Q: What is the target?

A: An anti-sigma factor antagonist from Micromonosporaceae, or possibly one domain of it.

Target sequence: MTLTTAVREWQLEVTATARPEGIRLRGEADIFTLPTLEIALEMLVGRANDATVDLRELTFIDVIGLRALARAAIHLRSRGRCLRLSGASRQIRRVLGLLGWAELFEFPC

Q: What is the site, and what binder do we start from?

A: The site spans helices and loops, with nonpolar patches bordered by charged residues. The minibinder lays two helices against it. Every structure and binding outcome here is computed, and none is measured.

Starting binder: SNDDSDKEDFLEEVEKMFDRFLERYEEAQKNGDMNDEVKEELMKEGREIMEKLLEALEEEDEDDEQ

Predicted starting complex, target first:
């Protein structure tokens, strides 16, 4: 699956956003793309501002991706800031609830 | 056992699966064994955990259906 590996390294695109401040995720957040996601989240946490992660173009996320988001939210909260998940599907929000992580985030309308 | 006990057992099982998944992930990173075969195995395990979580949510929806 060598072509799949190359596509998977490209399969997560992260774009900076300004209104609201944050990032947009496009594609898949999984074990293959986790390094890309973690670097982007580290940059957000380092800015120490309230931030939004836009999930409207995210087509898949597994438990390790959800954990990365939760850890970033915890880090922002330790600095008095929040992480908002924009465009989180009903399934994602309910799964976060089962994992006990829904309260770490804000879910804008 | 009753319905509440069965649900608690299921979620506890999923939590144990998640803990073992994280242990395998961190061990593979530490050993430098994060090749494509190991990543594929971890992908399958992570997907299975997600599927079980989604099954738990569907079971709740079925209680309201009918």
């Amino acid at each position: 699956m060598t072509l799949t590996t190359a596509v998977r390294e490209w399969q997560l695109e992260v774009t900076a956003t300004a209104r609201p401040e944050g990032i947009r995720l496009r594609g898949e957040a999984d074990i293959f793309t986790l390094p890309t996601l973690e670097i982007a989240l580290e940059m957000l946490v380092g800015r120490a501002n309230d931030a939004t992660v836009d999930l409207r173009e995210l087509t898949f996320i597994d438990v390790i991706g959800l954990r990365a988001l939760a850890r970033a939210a915890i880090h922002l909260r330790s600095r008095g800031r929040c992480l908002r998940l924009s465009g989180a599907s009903r399934q994602i929000r309910r799964v976060l609830g089962l994992l006990g992580w829904a309260e770490l985030f804000e879910f804008p309308c | 056992s009753n319905d509440d006990s069965d649900k608690e057992d299921f979620l506890e099982e999923v939590e144990k699966m998640f803990d073992r998944f994280l242990e395998r992930y961190e061990e593979a990173q530490k050993n430098g064994d994060m090749n494509d075969e190991v990543k594929e195995e971890l992908m399958k395990e992570g997907r299975e955990i997600m599927e079980k979580l989604l099954e738990a949510l569907e079971e709740e929806d079925e209680d309201d259906e009918q």

Each trial edits the parent sequence, meaning the best binder so far.

Q: Do K39L, E51D and D63I damage the interface?

A: No, binding likely holds. In the second helix, L39 keeps lysine's packing on target F32 and reaches target T5. Positions 51 and 63 make no lasting contact either way. Contacts are gained and lost elsewhere, and the parent sequence stays.

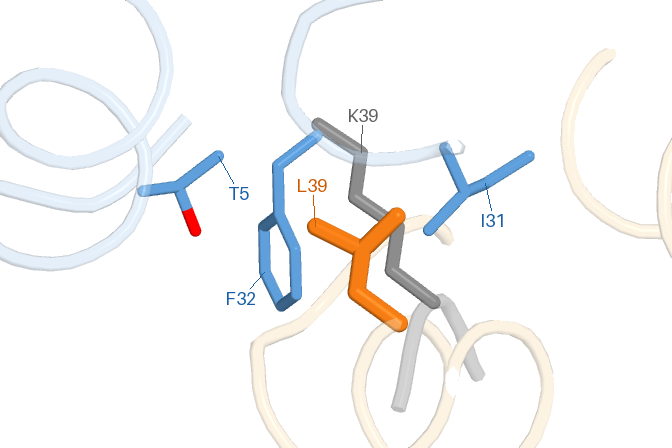
K39L beside target T5, I31 and F32, with the old side chain gray, the new one orange and target residues blue. Throughout, dashed lines are the polar contacts of just the one model drawn; the text counts only contacts that most of the models share.

Q: How do L42I, M43N and I49V look for binding?

A: Unremarkable, with predicted binding about the same. I42 still meets target I31, and N43 still lies against the target's D30–F32 loop. The shorter V49 loses target V63, at no evident net cost. None is kept.

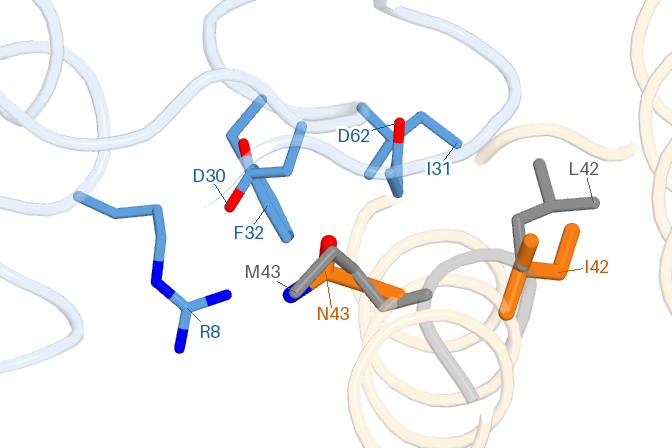
M43N and L42I near target D30, I31 and F32.

Q: What's the binding outcome of L57I?

A: A predicted improvement. Late in the second helix, isoleucine covers target R94, V95 and L98 as leucine does, though a backbone hydrogen bond to R94 drops out. Its branching may fit better, but the contacts don't explain the gain. L57I enters the parent sequence.

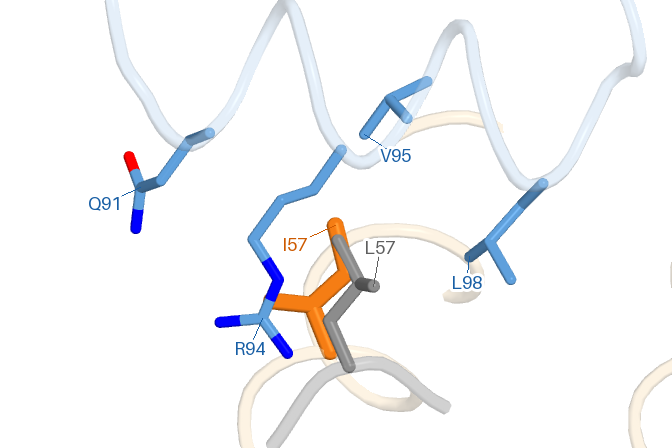
L57I among target R94, V95 and L98.

Q: Will the target be bound less tightly after F21V?

A: Yes, less tightly, the prediction says. The first-helix phenylalanine spans target V63 and I64, while valine reaches only I64. Binder L11, F18 and Y25 also lose contacts, suggesting that the ring helps seat this helix. The edit is dropped.

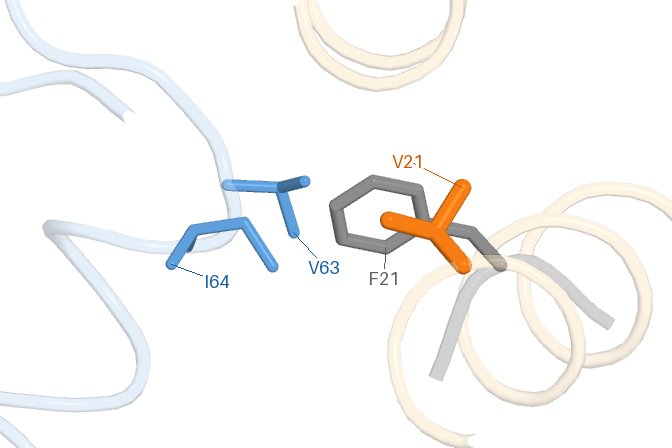
F21V beside target V63 and I64.

Q: Summarise the binding consequence of L22V with R24N.

A: Reduced binding is predicted. V22 still rests on target R67, and position 24 has no stable contact before or after. Binder F18, Y25 and R47 lose contacts, but neither edit can be singled out. Both are discarded.

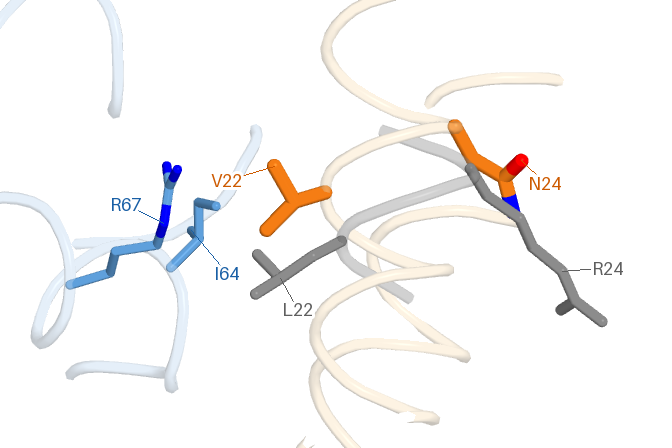
L22V and R24N, with target I64 and R67.

Q: Do D36N and M43H harm the interface?

A: No, they likely benefit binding. N36 hydrogen-bonds to target T5, where aspartate has no steady partner. H43 gives up methionine's contact with target W10, keeps I31 and F32, and hydrogen-bonds to D30. Either new bond may help, and both edits join the parent sequence.

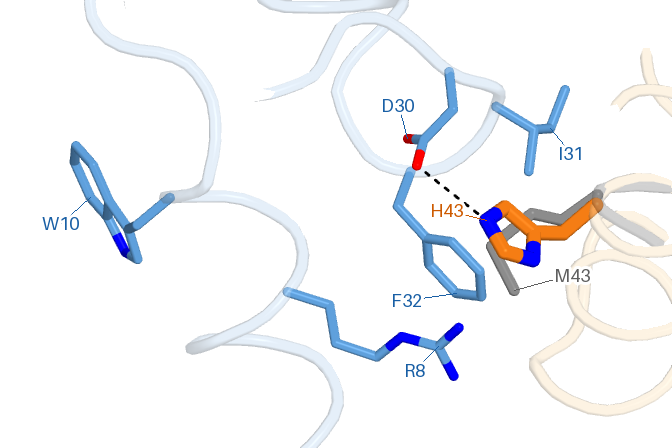
M43H near target W10, D30, I31 and F32.

Q: How do L11Q, L22F and E40D look?

A: Poor; modelled binding deteriorates. Polar Q11 only grazes target L98, which leucine packs against. D40 keeps the salt bridge to target R8 but loses F32. F22 adds target V63 and I64 to its R67 contact, so the losses may outweigh that gain. All are dropped.

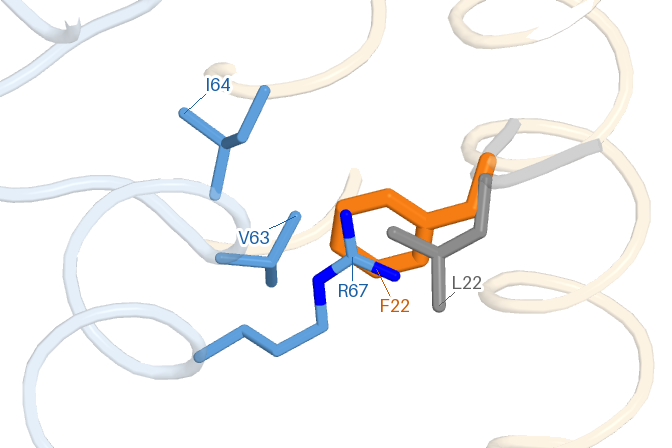
L22F beside target V63, I64 and R67.

Q: What's the outcome of K39R, L54Q and E60F?

A: No meaningful shift in predicted binding. R39 stays on target F32 and adds a salt bridge to E9, while Q54 keeps target Q91. F60 forfeits glutamate's salt bridge to target R94. These effects may cancel, and the parent sequence stands.

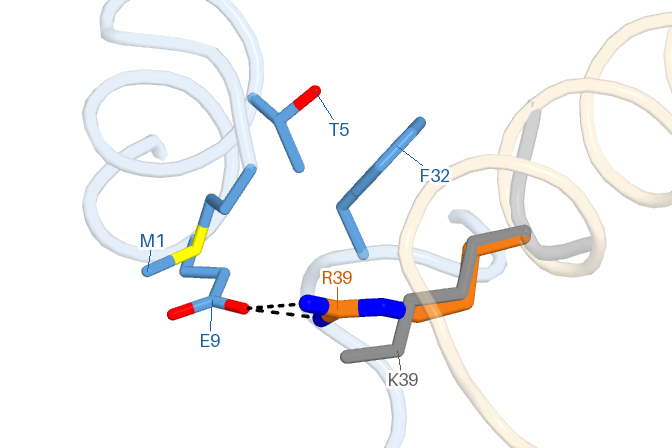
K39R near target T5, E9 and F32.

Q: Will the target be held less tightly after L22E, E26G and R47E?

A: Yes, weaker binding is expected. E22 trades packing on target R67 for a salt bridge, while G26 loses its own bridge to R67. E47 gives up arginine's bridge to target E28 and most contact with target F60, and like charges may repel there. None carries forward.

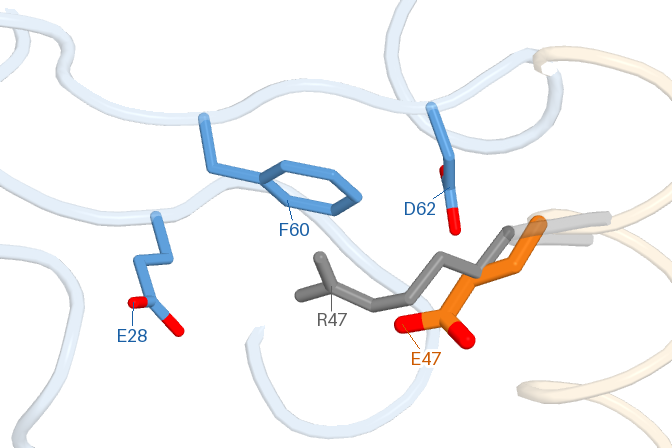
R47E near target E28, F60 and D62.

Q: Summarise the consequence of D3L.

A: Essentially unaltered binding is predicted. Neither side chain engages the target from this spot near the binder's N-terminus, and the edit is not kept.

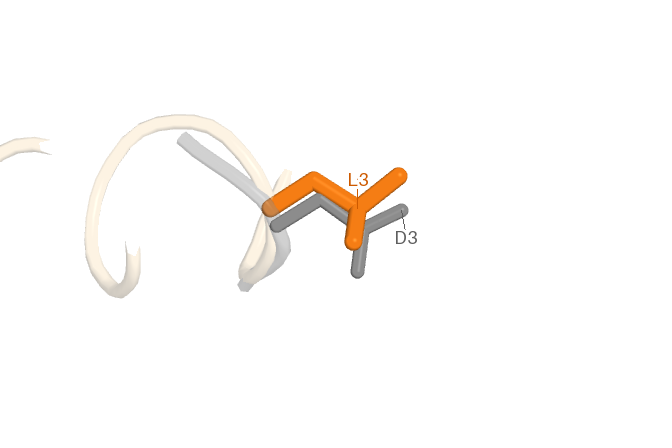
D3L, with no target residue close enough to draw.

Q: Does L22Q damage the interface?

A: Yes, binding likely suffers. Glutamine hydrogen-bonds to target R67 instead of packing against it. Arginine's long stem offers a nonpolar surface, and covering it seems worth more than an exposed hydrogen bond. Leucine stays.

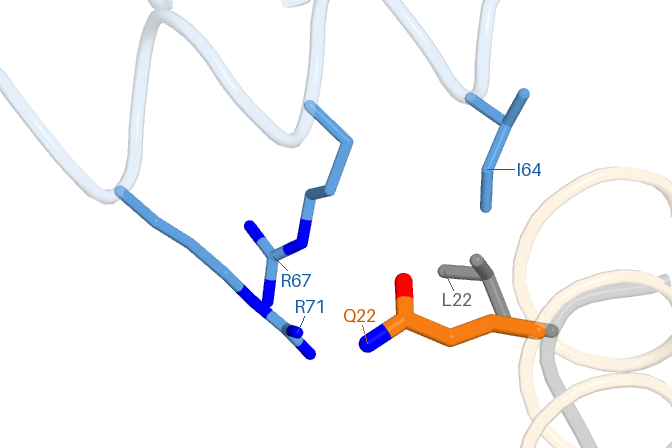
L22Q near target I64, R67 and R71.

Q: How do L11N and R47G look?

A: Poor; computed binding falls. N11 loses target L98, and G47 loses both the salt bridge to target E28 and the packing on target F60. Glycine may also loosen the helix. Both are dropped.

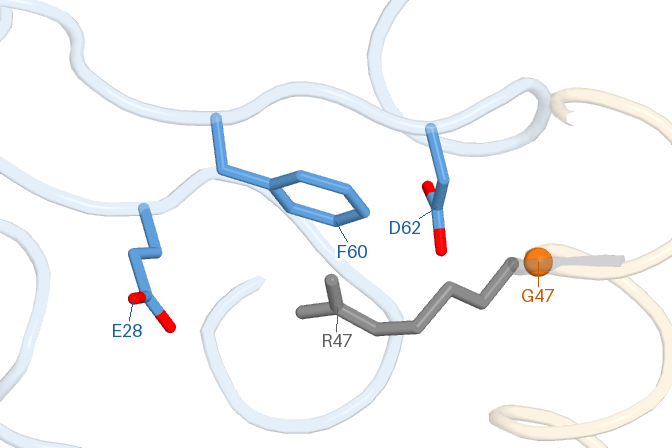
R47G near target E28, F60 and D62.

Q: What's the outcome of K39L with R47M?

A: A predicted reduction. L39 still meets target F32, but uncharged M47 cannot pair with target E28 and only brushes target F60. K39L appeared earlier in a neutral trial, so R47M is the likelier cause, though it is not isolated. Neither is kept.

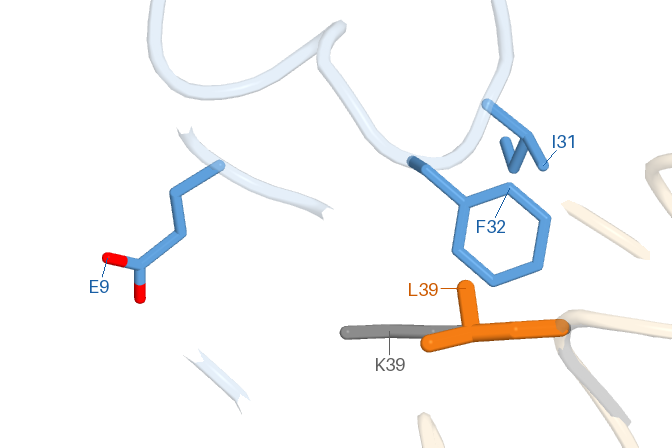
K39L near target E9, I31 and F32.

Q: Will the target be bound less tightly after L54Y?

A: No, about equally tightly in the prediction. Tyrosine keeps leucine's contact with target Q91 and extends to V95, without a clear benefit. The parent sequence is unchanged.

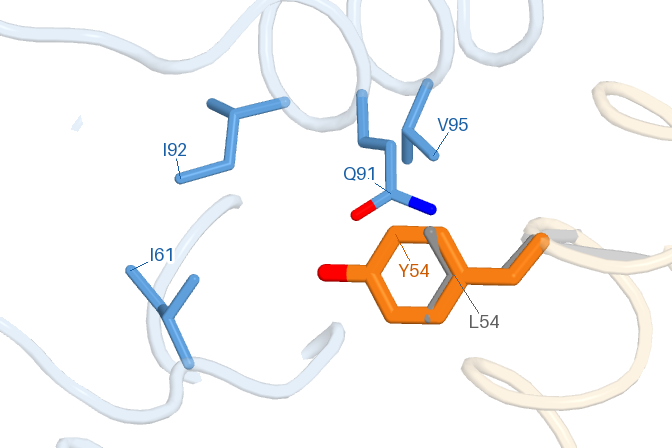
L54Y among target Q91, I92 and V95.

Q: Summarise the consequence of E58A.

A: Expected binding is much the same. Glutamate only skims target Q91, so alanine has little to lose. It is not adopted.

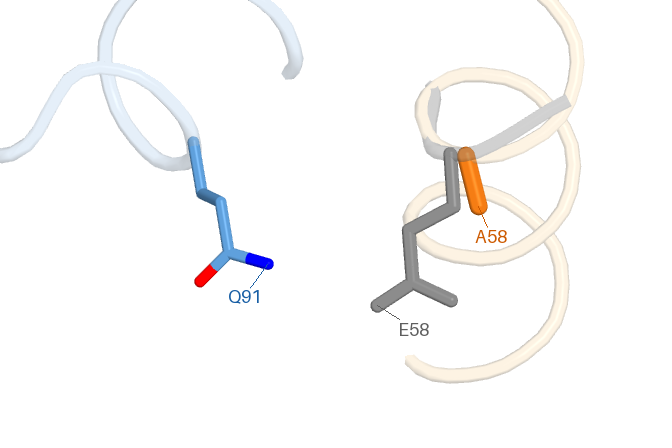
E58A beside target Q91.

Q: Do Q29R, G46A and L54Y damage the interface?

A: No, they likely benefit binding. Position 29 has no steady contact either way. A46 packs on target D62, which glycine hardly reaches, and alanine generally steadies helices. Y54 again adds target V95, while binder N36 and H43 lose their hydrogen bonds to target T5 and D30. L54Y alone was neutral, so the gain seems to need at least one other edit, plausibly G46A. All three enter the parent sequence.

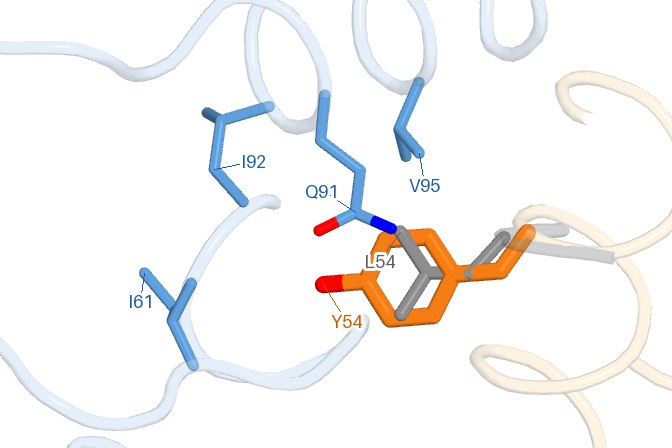
L54Y with target I61, Q91, I92 and V95.

Q: How do F21M and D64W look?

A: Poor; predicted binding weakens. M21 scarcely reaches target I64, where phenylalanine packs, and position 64 of the binder makes no steady contact either way. Binder F18 shifts from target L99 and W101 to I64, and binder L22 leaves target R67. As with F21V, losing the ring may unseat the helix. Both are dropped.

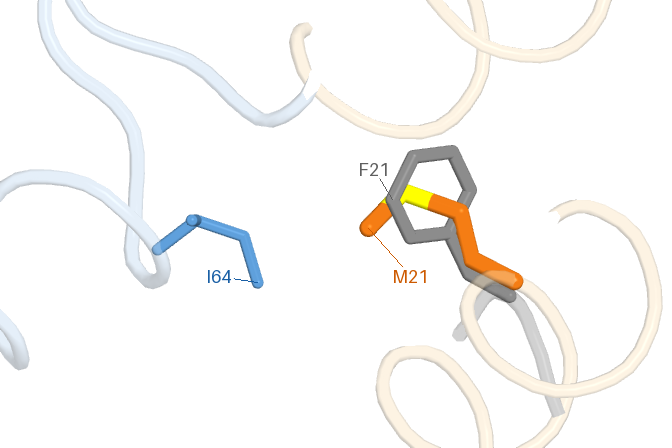
F21M beside target I64, with the old binder overlaid on the new pose.

Q: What's the outcome of L22V alone?

A: No meaningful predicted shift. Valine preserves the nonpolar contact with target R67. The earlier loss may therefore reflect R24N or the different parent sequence. Leucine remains.

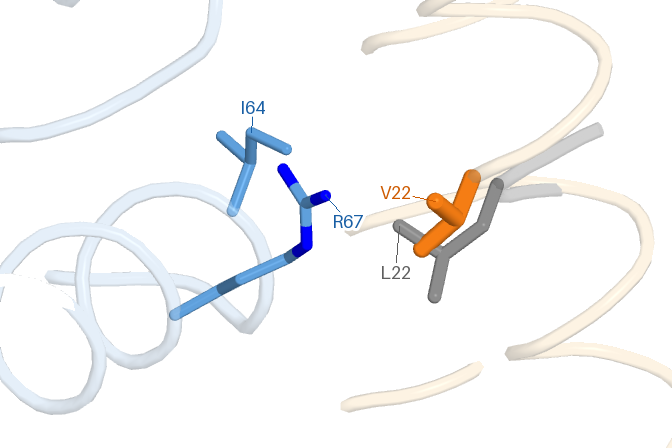
L22V beside target I64 and R67.

Q: Which design is best overall?

A: The one carrying Q29R, D36N, M43H, G46A, L54Y and L57I. Its predicted binding is far better than the starting binder's, and its modelled interface is confident.

Final binder: SNDDSDKEDFLEEVEKMFDRFLERYEEARKNGDMNNEVKEELHKEAREIMEKLYEAIEEEDEDDEQ

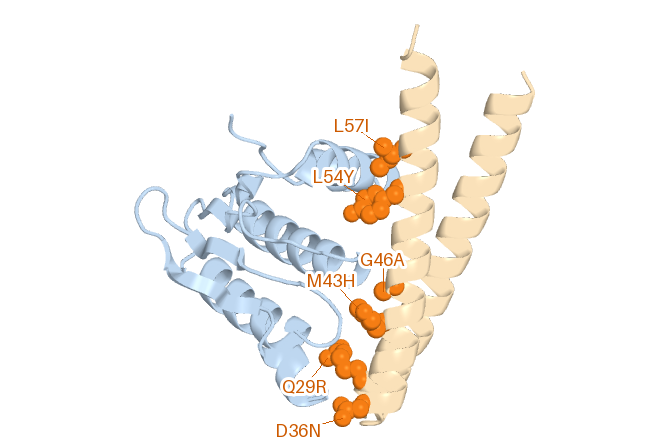
The final complex, with the target pale blue, the binder pale orange and changed side chains as orange spheres.

Q: What does this target want from a binder?

A: The predictions favor nonpolar coverage from both helices. In the first, binder F21 and Y25 meet target I64, F18 meets V63, L99 and W101, and L11 meets L98, while leucine or valine at 22 covers target R67. In the second, binder M50, L53 and I57 gather around target V95, with isoleucine preferred to leucine at 57. N36 with H43, and A46 with R29 and Y54, are favored as groups.

Around the edge, the models pair binder E26, E40 and D61 with target arginines, and favor R47 near target E28 and F60. They argue against losing the ring at 21 or making 22 polar. Replacing R47 or making 11 polar also looks unfavorable, though those edits are only seen in combination.